# Side-chain replacements in a minibinder against PqqD

A loop histidine, able both to form hydrogen bonds and to pack through its ring, marked the site examined on the pyrroloquinoline quinone biosynthesis peptide chaperone PqqD from Alphaproteobacteria. The binder was a helical protein of 75 residues.

Target sequence: MTALRERAVVSLRSVPSLPKHVRIQYDPLRQAFAVLSPEKIFWPNDVSLDILRRCDGRSTVGDIIAGLAADYEAEQEAVATDVIAFLQEWSDKLLVRL

Starting binder: HLSKEQRDALRFGQNRLKYFDDVLEDDSDSADLIRAAIRQMKKILKFAESIPSEEYRRLAERTKEVIEKAKALLQ

The two are predicted to dock like this:
Amino acid sequence: MTALRERAVVSLRSVPSLPKHVRIQYDPLRQAFAVLSPEKIFWPNDVSLDILRRCDGRSTVGDIIAGLAADYEAEQEAVATDVIAFLQEWSDKLLVRL
Amino acid sequence: HLSKEQRDALRFGQNRLKYFDDVLEDDSDSADLIRAAIRQMKKILKFAESIPSEEYRRLAERTKEVIEKAKALLQ
Repeated sequence: MTALRERAVVSLRSVPSLPKHVRIQYDPLRQAFAVLSPEKIFWPNDVSLDILRRCDGRSTVGDIIAGLAADYEAEQEAVATDVIAFLQEWSDKLLVRL
Repeated sequence: HLSKEQRDALRFGQNRLKYFDDVLEDDSDSADLIRAAIRQMKKILKFAESIPSEEYRRLAERTKEVIEKAKALLQ
């Protein structure tokens, strides 16, 4: 990766997806779902997993926020802050494609 | 004969090994990815060798086979 690659910035119109070979798999020892990548394994919390499961390459970030806010009965602004921050972090790690 | 925890860990290890075998089939021309897969599979191997059972012995043998396949791709 060269320093010349532009950072993908999350917006409400972004349509996130998981890269090829980023897979979610249950880890019974941790009783938690793992996110497998070729370089590392992650065990994100339940909210993060719900975000990742909605990264289907067809839903906008706005759609994801609205769906999660409805599911958790939470205010959209609070959910938006968390979703955008999570997606930006994981996009920066190349674990989510925007 | 295996505990529930050992049976669950065995299944997870088998699934992880299959995941890396798939990575090697799909992206065999990426030396960095192959080296990363080898590092993770060596952790699977070390864990499987720490548990004296026929099932874990078979996982260790399969893991060694996939590691050797990965090493051959680097040459």

All structures and binding effects described here were computed, and none is an experimental finding. Each trial was compared with the template, the best design up to that point.

## The target's strands and adjoining loops

The first trial made the replacement Arg16Asn in binder helix 1, where arginine had rested against target Ile41. This made the binder a better predicted partner, and the variant became the template. Asn16 hydrogen-bonded to target Gln25, while binder Phe12 shifted from target Tyr26 to Trp43. The short amide probably suited pairing with the glutamine.

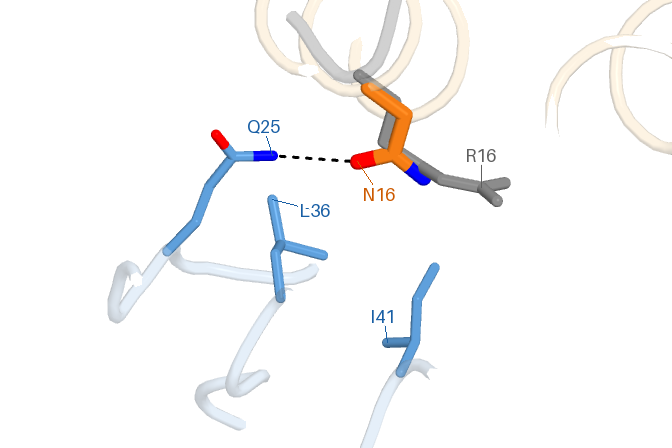
Arg16Asn beside target Gln25, Leu36 and Ile41, with the old side chain gray, the new one orange and target residues blue. Here and below, any dashes link polar atoms that lie close in one sampled model; the text follows the consensus of the predictions, so the two can differ.

Gln40Val was evaluated in helix 2, where glutamine hydrogen-bonded to the backbone of target Glu39. This binder was predicted to bind far more weakly than the template and could not be placed reliably. Valine has no side-chain hydrogen-bond donor, a likely reason.

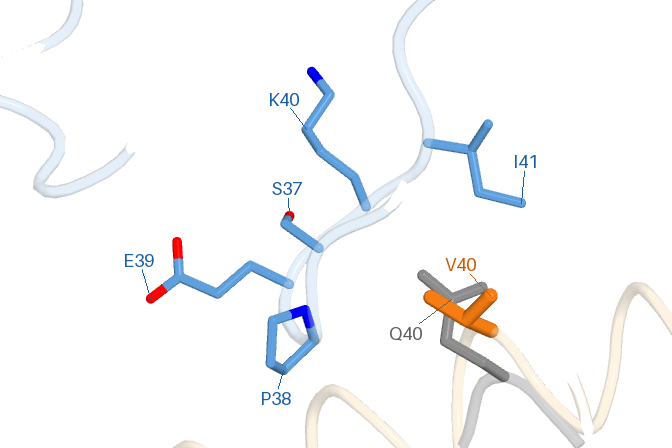
Gln40Val beside target residues Ser37 to Ile41.

Glu5Leu altered a helix 1 residue lying against target Leu29. The calculation suggested poorer binding. Leu5 touched both Pro28 and Leu29 of the target, but among several shifts elsewhere, binder Asn16 lost its bond to Gln25, which may have outweighed the added packing.

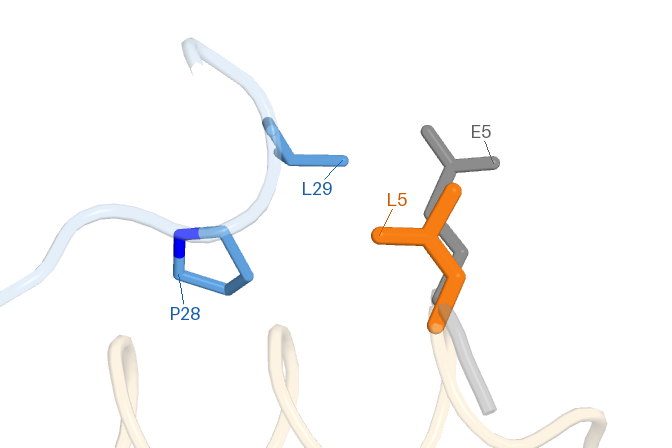
Glu5Leu near target Pro28 and Leu29, with the old binder laid onto the new pose.

Leu33Phe enlarged a helix 2 side chain that met target Pro38. The predicted result was a large loss of binding. No dependable arrangement of the complex emerged, perhaps because the rigid ring fitted poorly beside this loop.

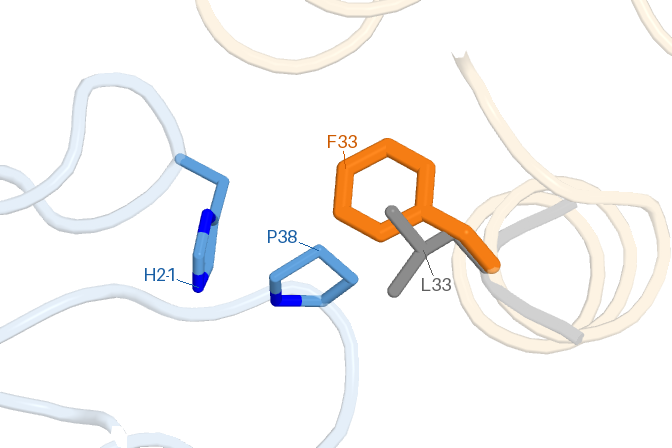
Leu33Phe beside target His21 and Pro38.

Glu5Ile, Tyr19Asn and Gln40Phe were tried together. Glu5 had touched target Leu29, and Gln40 had bonded to the Glu39 backbone; Tyr19, in helix 1, had bonded to the target's His21 backbone and lain against His21, Arg23, Leu36 and Ser37. After these replacements, the binder was expected to bind far more loosely, and its position was uncertain. Losing the tyrosine's broad contact plausibly contributed, although no replacement was isolated.

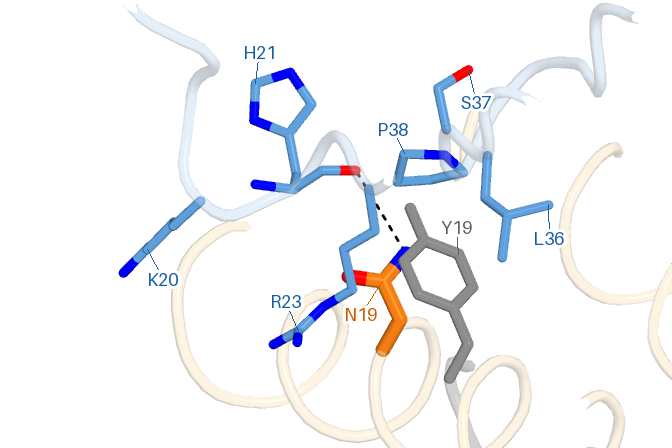
Tyr19Asn among target His21, Arg23, Leu36 and Ser37.

## The target's His21 and Pro28 loops

The binder was next changed by Asp27Val, at a helix 1 position that only grazed target His21. A large enhancement of predicted binding followed, and Val27 joined Asn16 in the template. Valine packed against His21, and binder Gln40 moved its backbone bond from target Glu39 to Ser37. A nonpolar group probably covered the histidine ring without the cost of stripping water from a carboxylate.

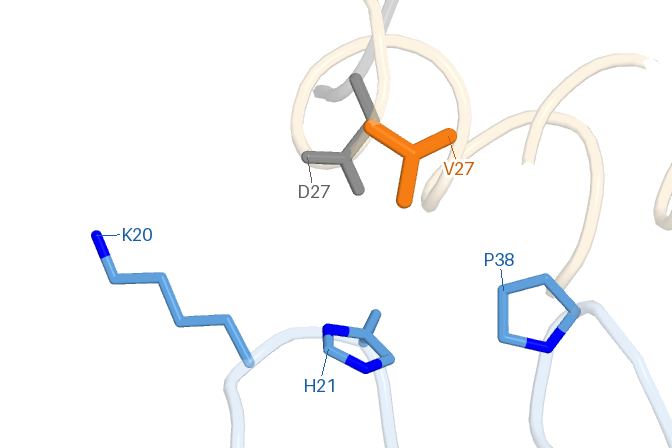
Asp27Val beside target Lys20, His21 and Pro38.

Arg11Ile replaced a helix 1 arginine in marginal contact with target Pro28. It made essentially no difference to predicted binding, and the template was kept. Ile11 settled against Pro28 and binder Asp26 reached target Lys20, but these contacts apparently added little.

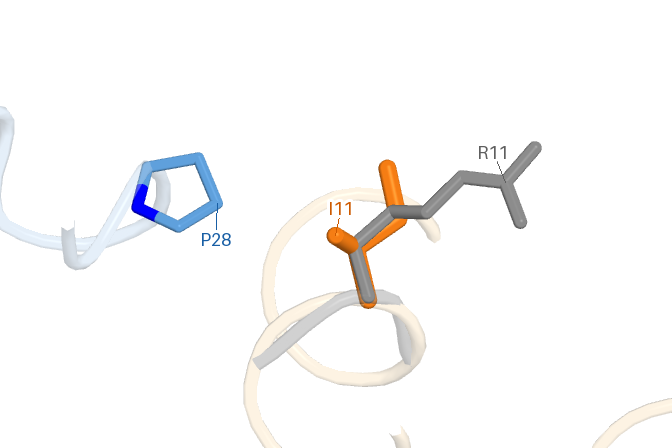
Arg11Ile beside target Pro28.

Glu5Thr, Phe12Leu and Asn16Asp were evaluated jointly in helix 1. Glu5 had scarcely reached target Leu29, Phe12 had contacted target Asp27, Pro28 and Trp43, and Asn16 had bonded to Gln25 while touching Leu36. Modelled binding was far weaker than the template's, with no trustworthy placement. The lost aromatic surface or the new charge at position 16 could have been responsible.

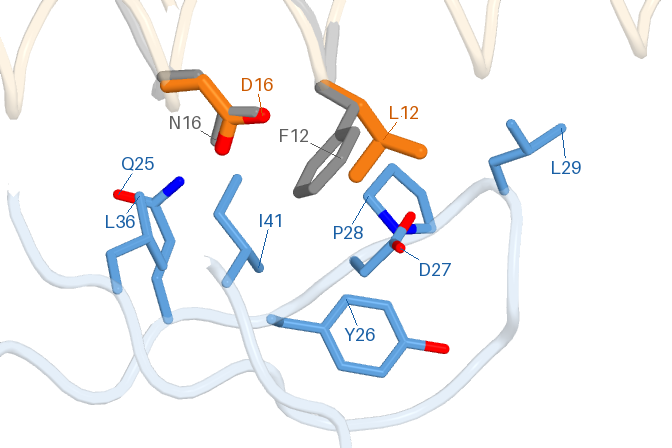
Phe12Leu and Asn16Asp near target Gln25, Asp27, Pro28 and Leu36, with the variant laid onto the earlier design's pose.

Another trial combined Arg11Ile, Glu25Val and Leu33Arg. Arg11 had brushed target Pro28, Glu25 in helix 1 had no stable partner on the target, and Leu33 had met Pro38 and Glu39. The calculation suggested better binding, and all three replacements entered the template. Ile11 contacted Pro28, while Val25 still lacked a partner. Arg33 hydrogen-bonded to target His21, lay against His21 and Pro38, and formed a salt bridge with Glu39. Since Arg11Ile alone had been neutral, Arg33 seemed the likeliest contributor, though this trial did not separate the effects.

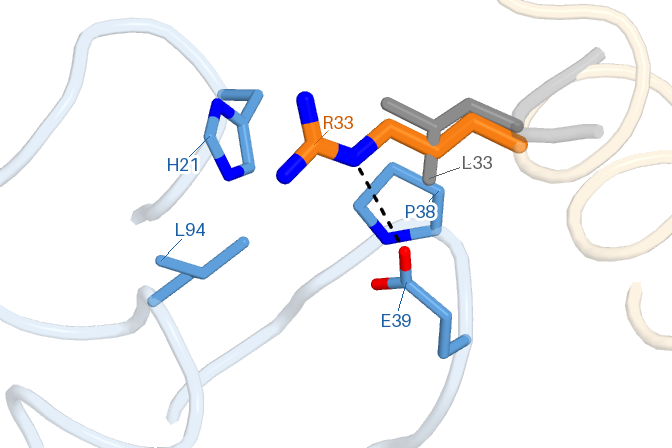
Leu33Arg among target His21, Pro38, Glu39 and Leu94.

## Binder helix 2 and the target's Pro38 loop

Ala36Thr added a branched side chain where alanine had sat against target Glu39. The expected result was a large loss of binding. The complex could not be modelled with confidence; space may have been too limited, and threonine also favors helices less than alanine does.

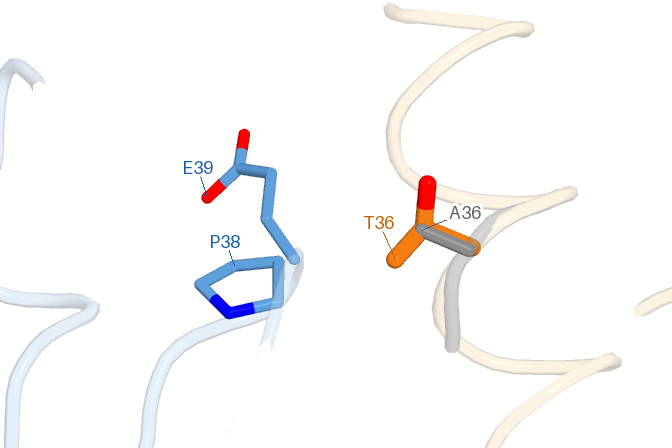
Ala36Thr beside target Pro38 and Glu39.

Gln40Val was then tried in the current template, whose glutamine bonded to the backbone of target Ser37 and Pro38 and touched Lys40. Afterwards the binder was predicted to bind far more loosely, again without a reliable placement. In both backgrounds, reaching the target backbone appeared to require a long polar side chain.

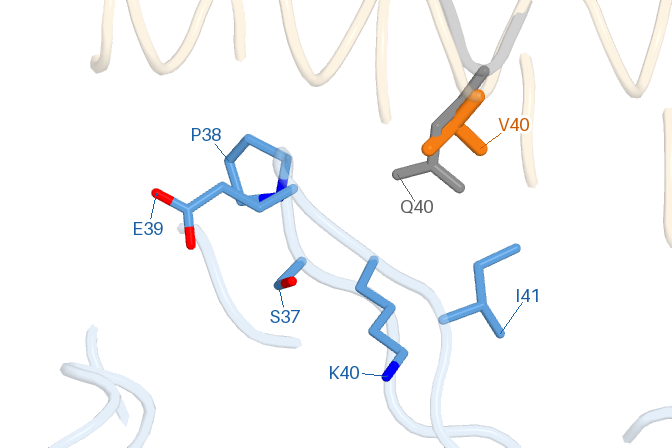
Gln40Val near target Ser37, Pro38 and Lys40.

Arg33Ile changed the residue that linked target His21, Pro38 and Glu39. Severe impairment of computed binding followed. Isoleucine retained only the Pro38 contact, supporting the inference that arginine's reach, hydrogen bond and salt bridge mattered.

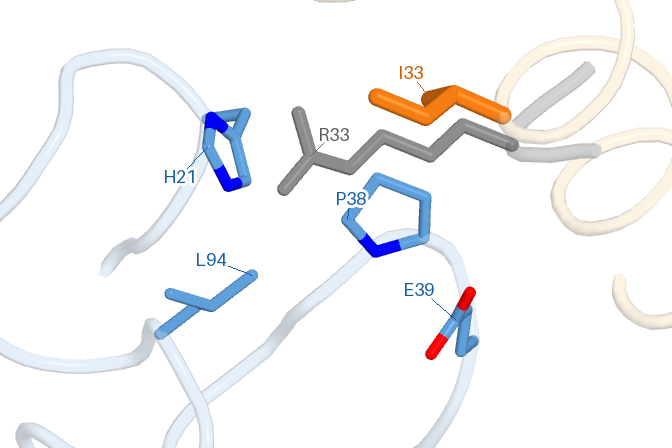
Arg33Ile among target His21, Pro38, Glu39 and Leu94.

## Target Arg23 and the segment from Leu36 to Ile41

Asp22Tyr replaced the helix 1 aspartate that formed a salt bridge with target Arg23. It made predicted binding far worse. Tyrosine still lay against Arg23, but packing apparently could not substitute for the charge pair.

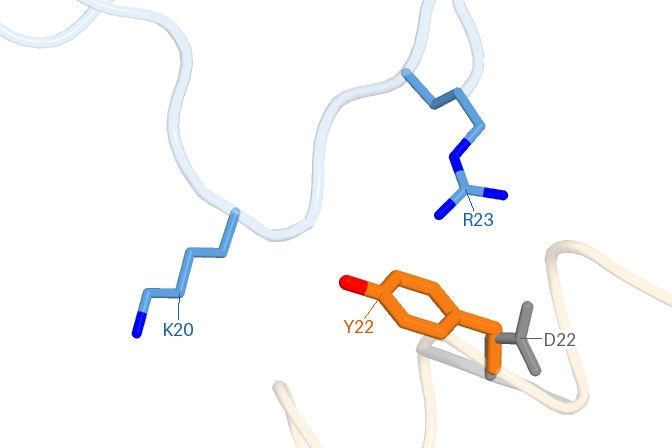
Asp22Tyr beside target Lys20 and Arg23.

Tyr19Asp, Arg33Gln and Gln40Met were evaluated together. On the target, Tyr19 had bonded to the His21 backbone, Arg33 to His21 and Glu39, and Gln40 to the Ser37 and Pro38 backbone. This binder was predicted to bind far more weakly than the template, and its placement was unresolved. Disturbing all three polar attachments probably explained this, but their shares were unknown.

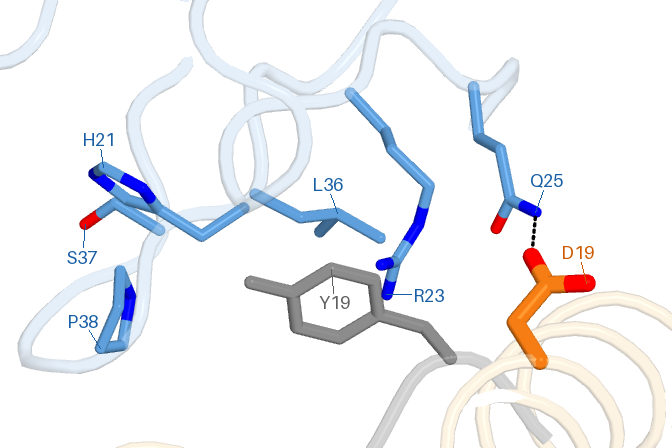
Tyr19Asp among target His21, Arg23, Leu36 and Ser37.

Asn16Arg was combined with Arg33Ile and Arg58Glu. Asn16 had engaged target Gln25 and Leu36, Arg33 had spanned His21, Pro38 and Glu39, and Arg58 in helix 3 had made no persistent target contact. Modelling suggested much poorer binding. Arg16 reached target Ile41 and bonded to the Ser37 and Pro38 backbone, while binder Gln40 lost its bond to Pro38. Ile33 touched His21 and Pro38 without polar bonds, and Glu58 found no partner. Arg33Ile had been very costly alone and might have sufficed to explain the result.

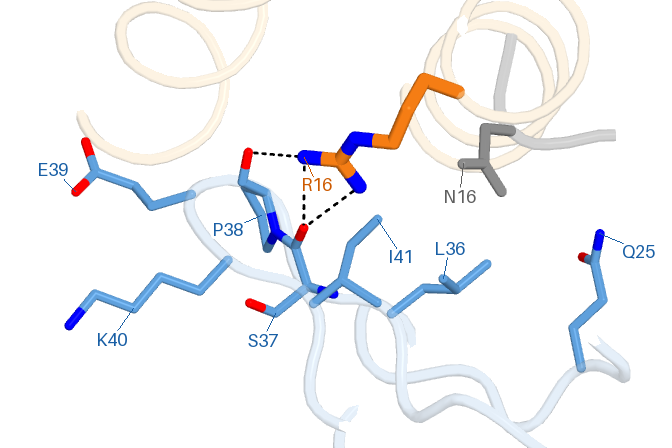
Asn16Arg near target Gln25, Ser37, Pro38 and Ile41.

Ala36Tyr put an aromatic ring in place of the helix 2 methyl group next to target Glu39. A large loss of binding was predicted, and no convincing complex was obtained. Together with the threonine result, this suggested little room at position 36.

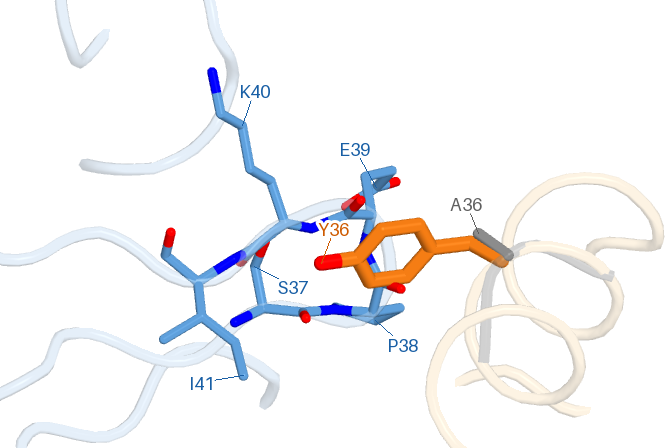
Ala36Tyr beside target Ser37 to Ile41, with the variant laid onto the earlier design's pose.

Asp22Pro exchanged the salt-bridge partner of target Arg23 for proline. After this replacement, the binder was expected to bind far more loosely, and its orientation was uncertain. Proline removed the charge, as tyrosine had, and may also have distorted helix 1.

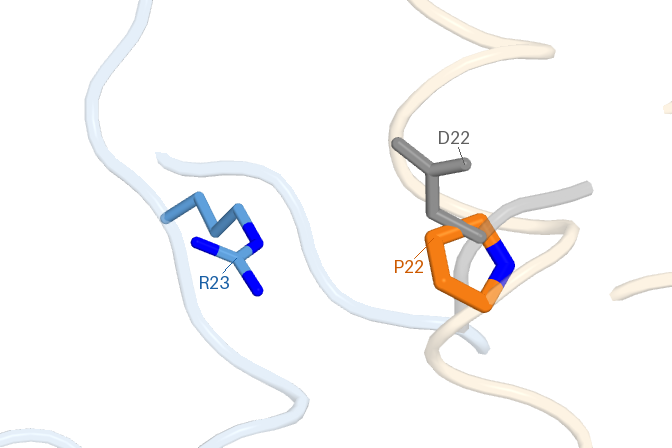
Asp22Pro beside target Arg23.

## The whole interface

The best design carried Arg11Ile, Arg16Asn, Glu25Val, Asp27Val and Leu33Arg. It was predicted to bind far better than the starting binder, through a confidently modelled interface.

Final binder: HLSKEQRDALIFGQNNLKYFDDVLVDVSDSADRIRAAIRQMKKILKFAESIPSEEYRRLAERTKEVIEKAKALLQ

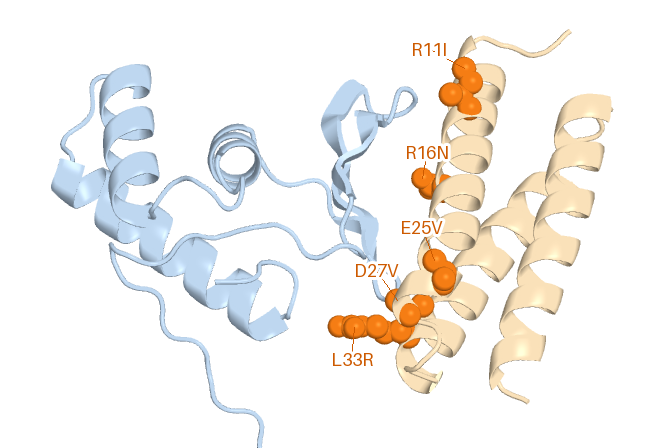
The final complex, with the target pale blue, the binder pale orange and side chains that differ from the start as orange spheres.

On binder helix 1, the predictions favored a short amide at position 16 for target Gln25, an acidic side chain at 22 for Arg23, and a compact nonpolar one at 27 against His21. The best design also kept Phe12 against target Pro28 and Trp43, and Tyr19 between His21 and Leu36, although these aromatics were replaced only in combinations. On helix 2, the predictions favored arginine at 33 to span target His21 and Glu39, alanine at 36, and glutamine at 40 to reach the Ser37 and Pro38 backbone.

They disfavored larger side chains at binder position 36, phenylalanine or isoleucine at 33, valine at 40, leucine at 5, and loss of the charge at 22. Added nonpolar contact was favored where it covered the target histidine, and disfavored where it came at the expense of a hydrogen bond or salt bridge in the template.